Q: The target is small nuclear ribonucleoprotein Sm D2 from Schizosaccharomyces pombe: MADLVDKPRSELSEIELARLEEYEFSAGPLSVLQQAVKNHDQVLINCRNNKKLLARVKAFDRHSNMVLENVKEMWTEKKRTASGKKGKAINKDRFISKMFLRGDGVVLVVRIPSA

The starting minibinder is: DDFYERISEELLGKLKKIFEKFKVEPEVPFDYLMQMQSEEDVDKGGRLLLILYIPKSQISEEKIKELYEEILEKAKSVFVLEFPGFYIIDIVIN

Computed backbone of the complex, before any changes:
Amino acid sequence: MADLVDKPRSELSEIELARLEEYEFSAGPLSVLQQAVKNHDQVLINCRNNKKLLARVKAFDRHSNMVLENVKEMWTEKKRTASGKKGKAINKDRFISKMFLRGDGVVLVVRIPSA
Amino acid sequence: DDFYERISEELLGKLKKIFEKFKVEPEVPFDYLMQMQSEEDVDKGGRLLLILYIPKSQISEEKIKELYEEILEKAKSVFVLEFPGFYIIDIVIN
Repeated sequence: MADLVDKPRSELSEIELARLEEYEFSAGPLSVLQQAVKNHDQVLINCRNNKKLLARVKAFDRHSNMVLENVKEMWTEKKRTASGKKGKAINKDRFISKMFLRGDGVVLVVRIPSA
Repeated sequence: DDFYERISEELLGKLKKIFEKFKVEPEVPFDYLMQMQSEEDVDKGGRLLLILYIPKSQISEEKIKELYEEILEKAKSVFVLEFPGFYIIDIVIN
């Protein structure tokens, strides 16, 4: 289901507003992110730029804008061979101690249970 | 709903044979948030993203590497993330 919570209210029909409210109540960003902050859980975030972030959420707002800490940013690169064919996919990562993530760049957030 | 069911069946079918070969029963995340931010993502059929949990009791460290390689042959990207007690497999198809 598309998350319509970040759209201006004037752009949504009454039916869409009702569906948005039901979605937010049952599985909205406040539930997942609120629990992650409360329990100090890591989250796995898939972003629109094909980056994946494994991080702890320091703060968030209702638009899924986030301040993240101890971020492992991960992505895949494909090398070209000398013949120009697509080569082997290679996974890369880097560490970011703290970053801001715009909510409009978020595709999926999964909360990682504590251990 | 019918759209998500068709994608799930197709994706599960492609991966099910691999999981059966390695004798693992992956679990799906229960606590997640998904956002779709544009009509373009919907109209293009979206990126097929699957996040799966595999308990470490089901598969050895050596076998998880073999599983990764087999999934990668069918996927755009695959990440295996290790946690106490389980792995998370992050898969992008298409």

A: Every structure and effect described here comes from a computed prediction, not a measurement.

Q: Is p.Leu33Val/p.Ser77Asn in the binder bad news for binding?

A: Yes, the prediction is far worse. Binder Leu33 rests against target Pro29, Val32 and Val109 and pairs with the Val109 backbone. Valine loses that pairing and touches target Ala27 and Val32 as the binder shifts. Binder Asn77 keeps serine's contact with target Thr76 and adds a hydrogen bond to target Lys52. The shorter valine may anchor the first strand poorly, but the two effects cannot be separated.

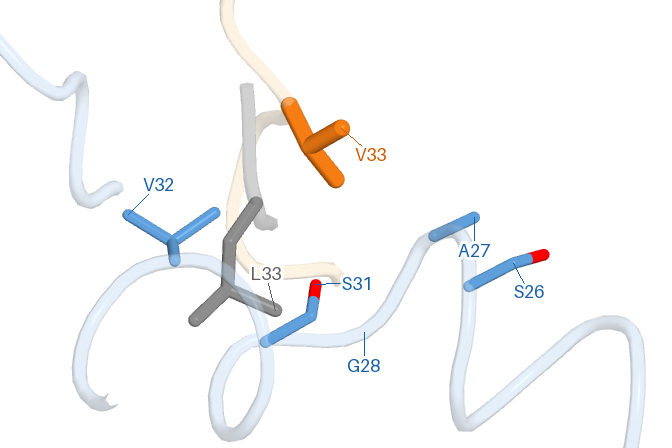
The p.Leu33Val site beside target Ala27 and Val32, with the old side chain gray, the new one orange and target residues blue. These views use one predicted model apiece and draw its polar contacts as dashes; a bond that most other predictions lack is treated as absent in the text.

Q: Does p.Gln37Gly weaken or strengthen the starting binder's grip?

A: Neither, the predicted grip is essentially unchanged. Either residue in this binder loop only grazes target Arg48, so the glutamine side chain seems to contribute little. The substitution is not kept.

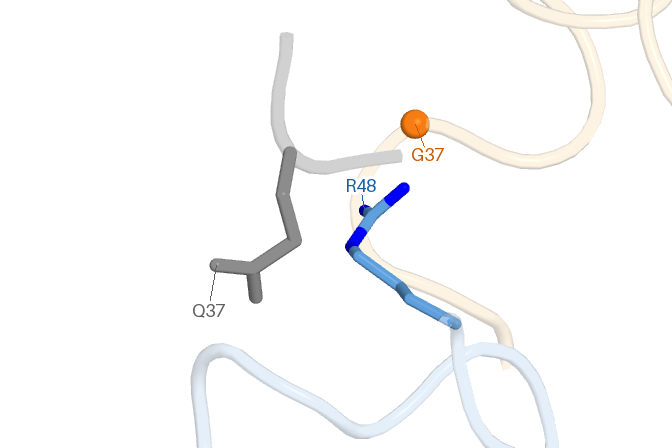
The p.Gln37Gly site beside target Arg48.

Q: Is p.Leu33Val/p.Gln35Phe/p.Met36Gly an improvement over the start?

A: No, it is a large predicted step backward, with no reliable placement on the target. Originally, binder Leu33 and Gln35 pair with the target backbone, Gln35 also hydrogen-bonds to target Ser64, and binder Met36 brushes target Arg48. Phenylalanine lacks glutamine's polar tip and glycine loosens the chain, but no single cause is isolated.

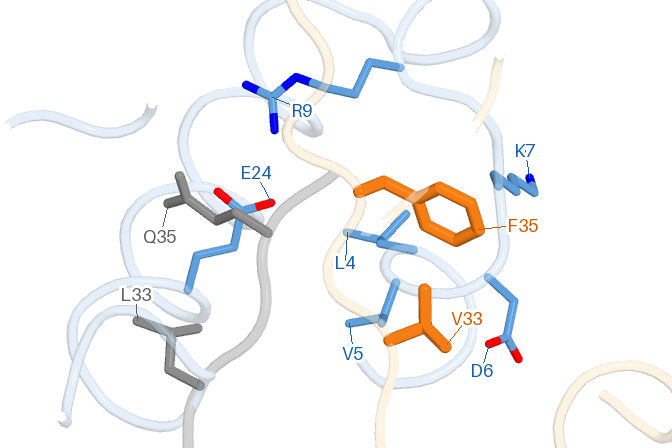
The p.Leu33Val/p.Gln35Phe sites with target Leu4, Val5, Asp6, Lys7, Arg9 and Glu24.

Q: Is p.Leu49Ala/p.Leu81Asn bad news for binding?

A: Yes, predicted binding is far poorer, and the binder's position becomes uncertain. On the binder's sheet, Leu49 normally meets target Asn46 and Leu108, while Leu81 covers target Leu44 and Met74. Shrinking one and making the other polar probably strips away needed hydrophobic surface.

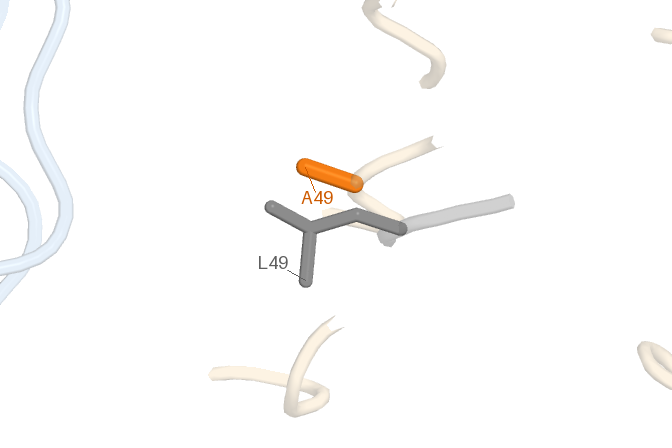
The p.Leu49Ala site, with no target residue near enough to draw.

Q: Does p.Gln35Leu/p.Asp90His weaken or strengthen the grip?

A: It greatly weakens the modelled grip. Binder Leu35 preserves the backbone bond to target Val107 but loses the hydrogen bond to target Ser64. On the binder's fourth strand, His90 still bonds to target Asn46, yet gives up aspartate's salt bridge with target Lys52 and its contact with target Leu44. Either substitution could be responsible.

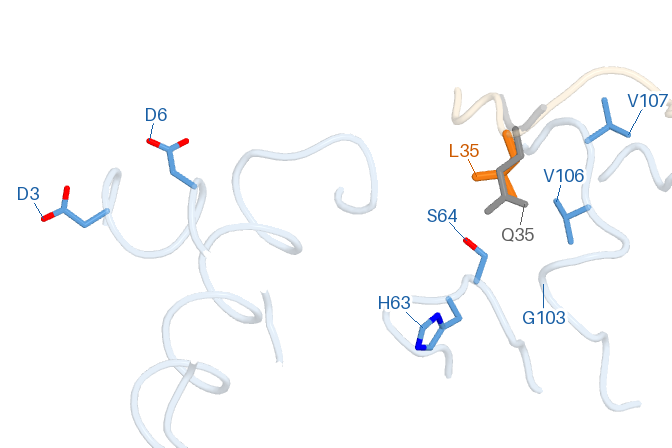
The p.Gln35Leu site with target Ser64, Val106 and Val107 among its neighbours.

Q: Is p.Tyr32Glu/p.Val78Ser/p.Pro84Ile an improvement?

A: No, it is predicted to be far worse, and the binder sits differently. Binder Tyr32 originally lies on target Leu108 and Val110, a nonpolar patch likely ill suited to glutamate. The backbone bond from binder Val78 to target Asn91 also goes, as does the faint touch of binder Pro84 on target Ala115. The rearrangement obscures each substitution's share.

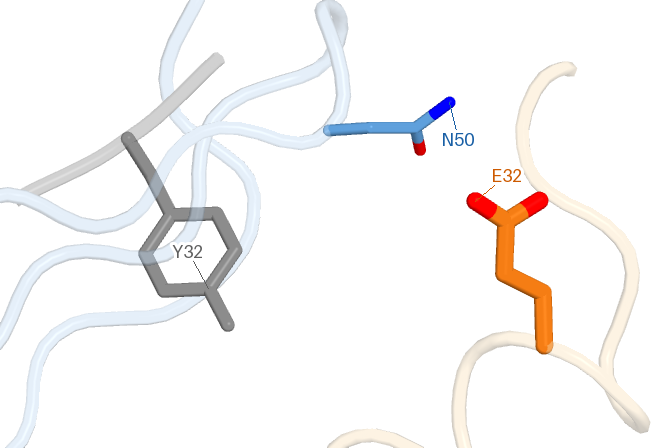
The p.Tyr32Glu site beside target Asn50.

Q: Is p.Asp31Glu bad news for binding?

A: Yes, predicted binding is worse. This first-strand residue keeps its backbone bond and salt bridge with target Arg111 but stops nestling against it, and binder Tyr53 loses its contacts with target Val110 and Arg111. The charge is unchanged, so the extra length probably fits less well.

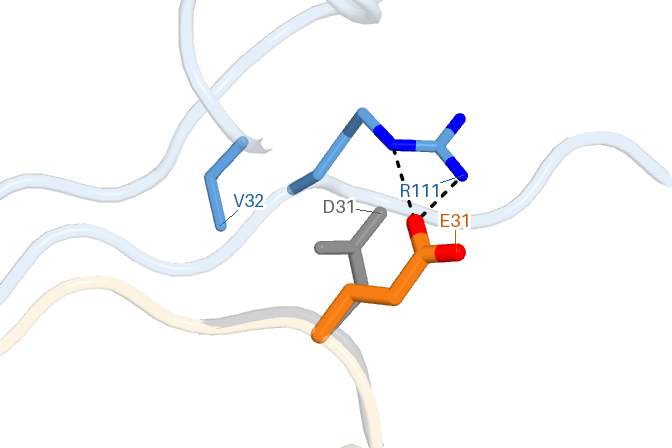
The p.Asp31Glu site with target Val32 and Arg111.

Q: Does p.Met34Val/p.Leu49Ile/p.Asp90Asn weaken or strengthen the grip?

A: It weakens the predicted grip. Binder Val34 hardly reaches target Leu108, which methionine covers, although binder Ile49 keeps leucine's contacts and adds target Val107. Binder Asn90 retains the bond to target Asn46 but loses the salt bridge to target Lys52. Histidine loses it too, suggesting that the charge matters, though neither replacement appears alone.

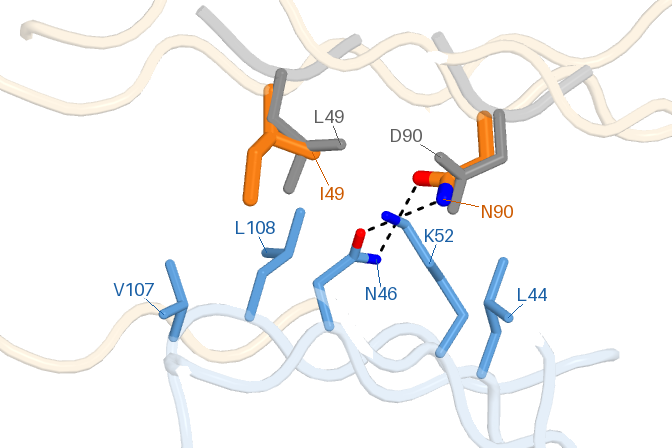
The p.Leu49Ile/p.Asp90Asn sites with target Leu44, Asn46, Lys52, Val107 and Leu108.

Q: Is p.Val92Thr an improvement over the best design so far, still the starting one?

A: Yes, it is a predicted improvement and is carried forward. On the binder's fourth strand, valine only skims target Lys52. Threonine has a similar shape but offers a hydroxyl that hydrogen-bonds to the lysine. A second polar partner alongside binder Asp90 plausibly explains the gain.

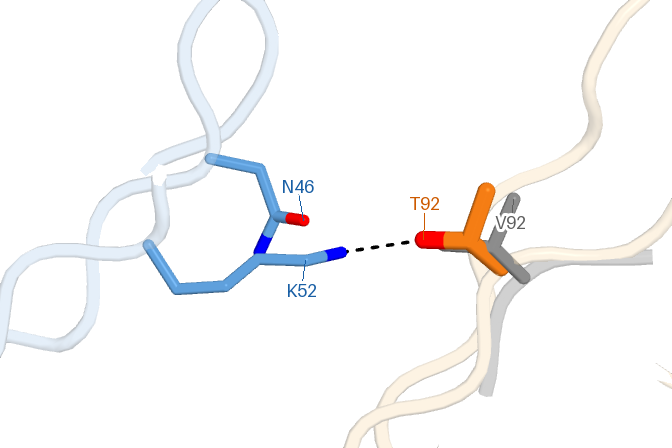
The p.Val92Thr site with target Asn46 and Lys52.

Q: On that background, is p.Met34Asn/p.Gln37Tyr bad news for binding?

A: No, the prediction is about level, and neither substitution is kept. Binder Asn34 still lies against target Leu108. Binder Tyr37 reaches further than glutamine, leaning on target Arg48 and Asp104 and bonding to the backbone of target Gly103, Asp104 and Gly105. Some contacts lapse elsewhere, but it is unclear why the new ones bring no gain.

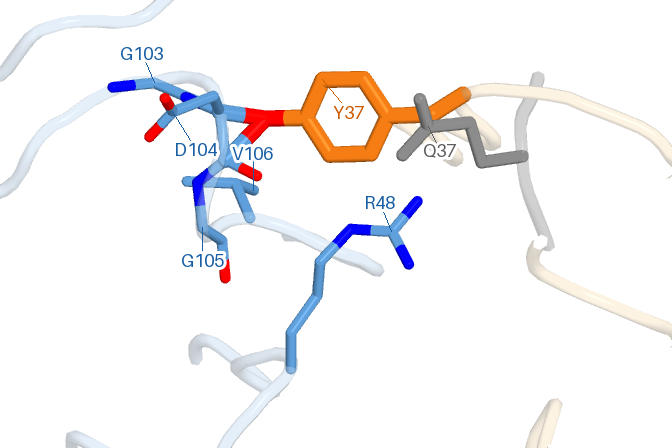
The p.Gln37Tyr site with target Arg48 and Gly103 through Val106.

Q: Does p.Arg47Phe/p.Lys76Glu/p.Ile93Phe weaken or strengthen the grip?

A: It slightly strengthens the predicted grip, and all three substitutions are kept. On the binder's third strand, Glu76 replaces a like charge near target Lys78 with a salt bridge. Binder Phe47 loses arginine's bond to target Asn50, and neither new phenylalanine makes steady target contact. The charge reversal is a plausible contributor, but it is not isolated.

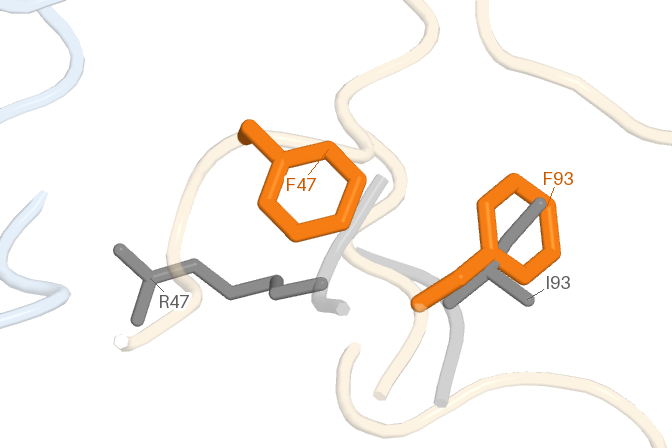
The p.Arg47Phe/p.Ile93Phe sites, with no target residue near enough to draw.

Q: Is p.Pro84Ile alone an improvement over the best design so far?

A: No, it is a large predicted setback, leaving no dependable bound arrangement. Binder Pro84 only brushes target Ala115, so direct contacts do not explain this. Its rigid ring may shape the loop between the binder's third and fourth strands. The same substitution may also have hurt the earlier design that contains it.

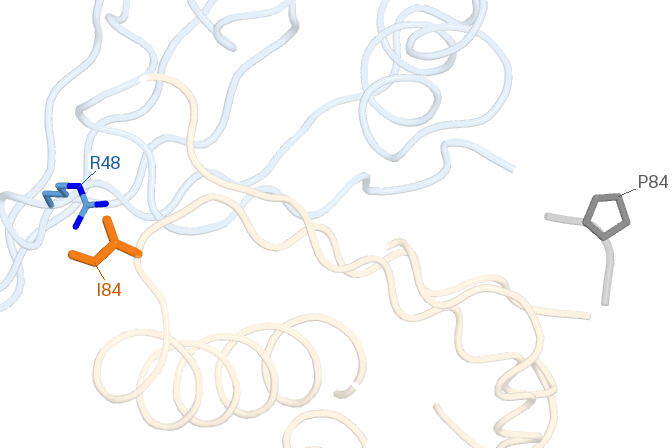
The p.Pro84Ile site beside target Arg48.

Q: Is p.Phe79Val/p.Leu81Glu bad news for binding?

A: Yes, expected binding is far worse. On the binder's third strand, Phe79 spans target Lys52, Met74, Trp75 and Asn91, whereas valine reaches only Lys52 and Met74. Binder Glu81 gains a salt bridge to target Lys72 but leaves target Leu44. The new charge pair apparently cannot make up for the lost hydrophobic coverage.

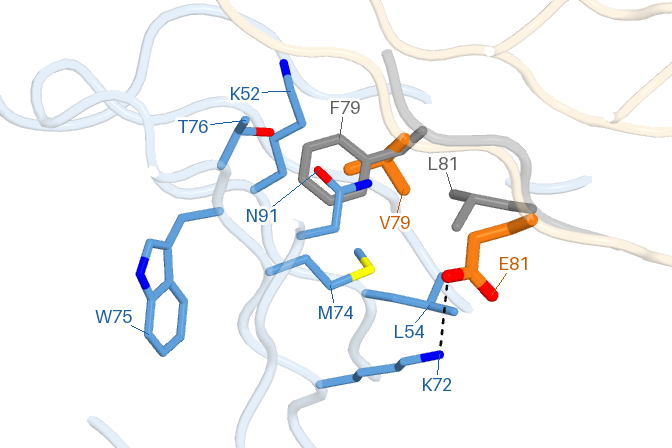
The p.Phe79Val/p.Leu81Glu sites with target residues including Lys52, Lys72, Met74, Trp75 and Asn91.

Q: Does p.Gly45Leu/p.Tyr68Arg weaken or strengthen the grip?

A: It strengthens the predicted grip, and both substitutions are kept. Gly45, in the binder's second helix, has no steady target contact, while leucine settles against target Arg48 and Val107. Nearby, binder Phe47 now meets that arginine too. Binder position 68 only grazes target Asn91 before and after, so the added packing is the likelier explanation, though unproven.

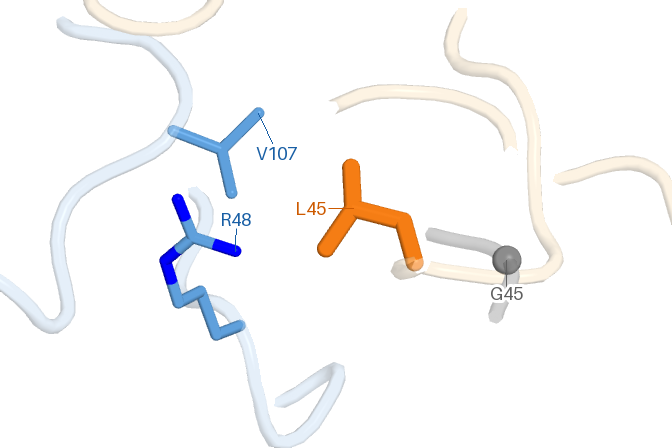
The p.Gly45Leu site with target Arg48 and Val107.

Q: Is p.Pro29Val/p.Asp31Thr an improvement over the best design so far?

A: No, the prediction is far worse. Binder Val29 scarcely reaches target Val110, where proline rests, and binder Thr31 loses all of aspartate's contacts with target Arg111. Binder Tyr32 also leaves target Leu108 and Val110, suggesting that the pair dislodges the first strand.

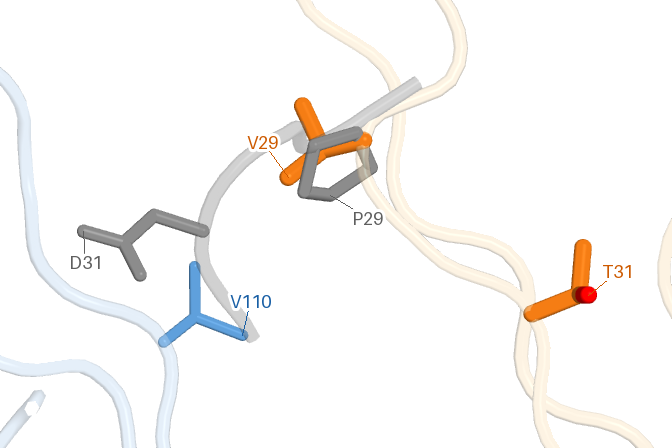
The p.Pro29Val/p.Asp31Thr sites beside target Val110.

Q: Which design is best overall?

A: The one carrying p.Gly45Leu/p.Arg47Phe/p.Tyr68Arg/p.Lys76Glu/p.Val92Thr/p.Ile93Phe, predicted to bind far better than the start, with a confidently modelled interface: DDFYERISEELLGKLKKIFEKFKVEPEVPFDYLMQMQSEEDVDKLGFLLLILYIPKSQISEEKIKELREEILEKAESVFVLEFPGFYIIDITFN

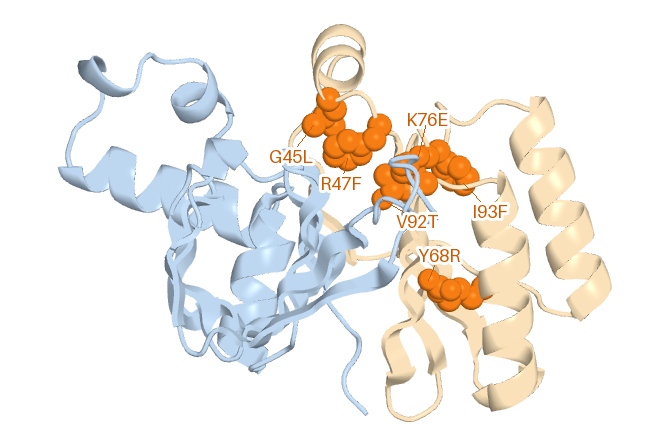
The whole complex, with the target pale blue, the binder pale orange and side chains that differ from the start as orange spheres.

Q: What does this target want from a binder?

A: The predictions favor a binder strand and adjoining loop paired with the backbone of target Val107, Val109 and Arg111. Along that stretch of the binder, they favor a short acidic Asp31, bulky Tyr32 and Leu33, and polar Gln35. They also favor large hydrophobic side chains at binder positions 49, 51, 79 and 81 over target Leu44, Met74 and Leu108, with binder Leu45 extending the coverage to target Val107. Target lysines suit acidic or hydroxyl partners: binder Asp90 and Thr92 for Lys52 and, more tentatively, binder Glu76 for Lys78.

Binder position 37 appears tolerant. The predictions argue against lengthening binder Asp31 or exchanging binder Pro84 for isoleucine. Combined substitutions also suggest avoiding a neutral residue at binder position 90, and smaller or charged replacements for the main hydrophobic contacts.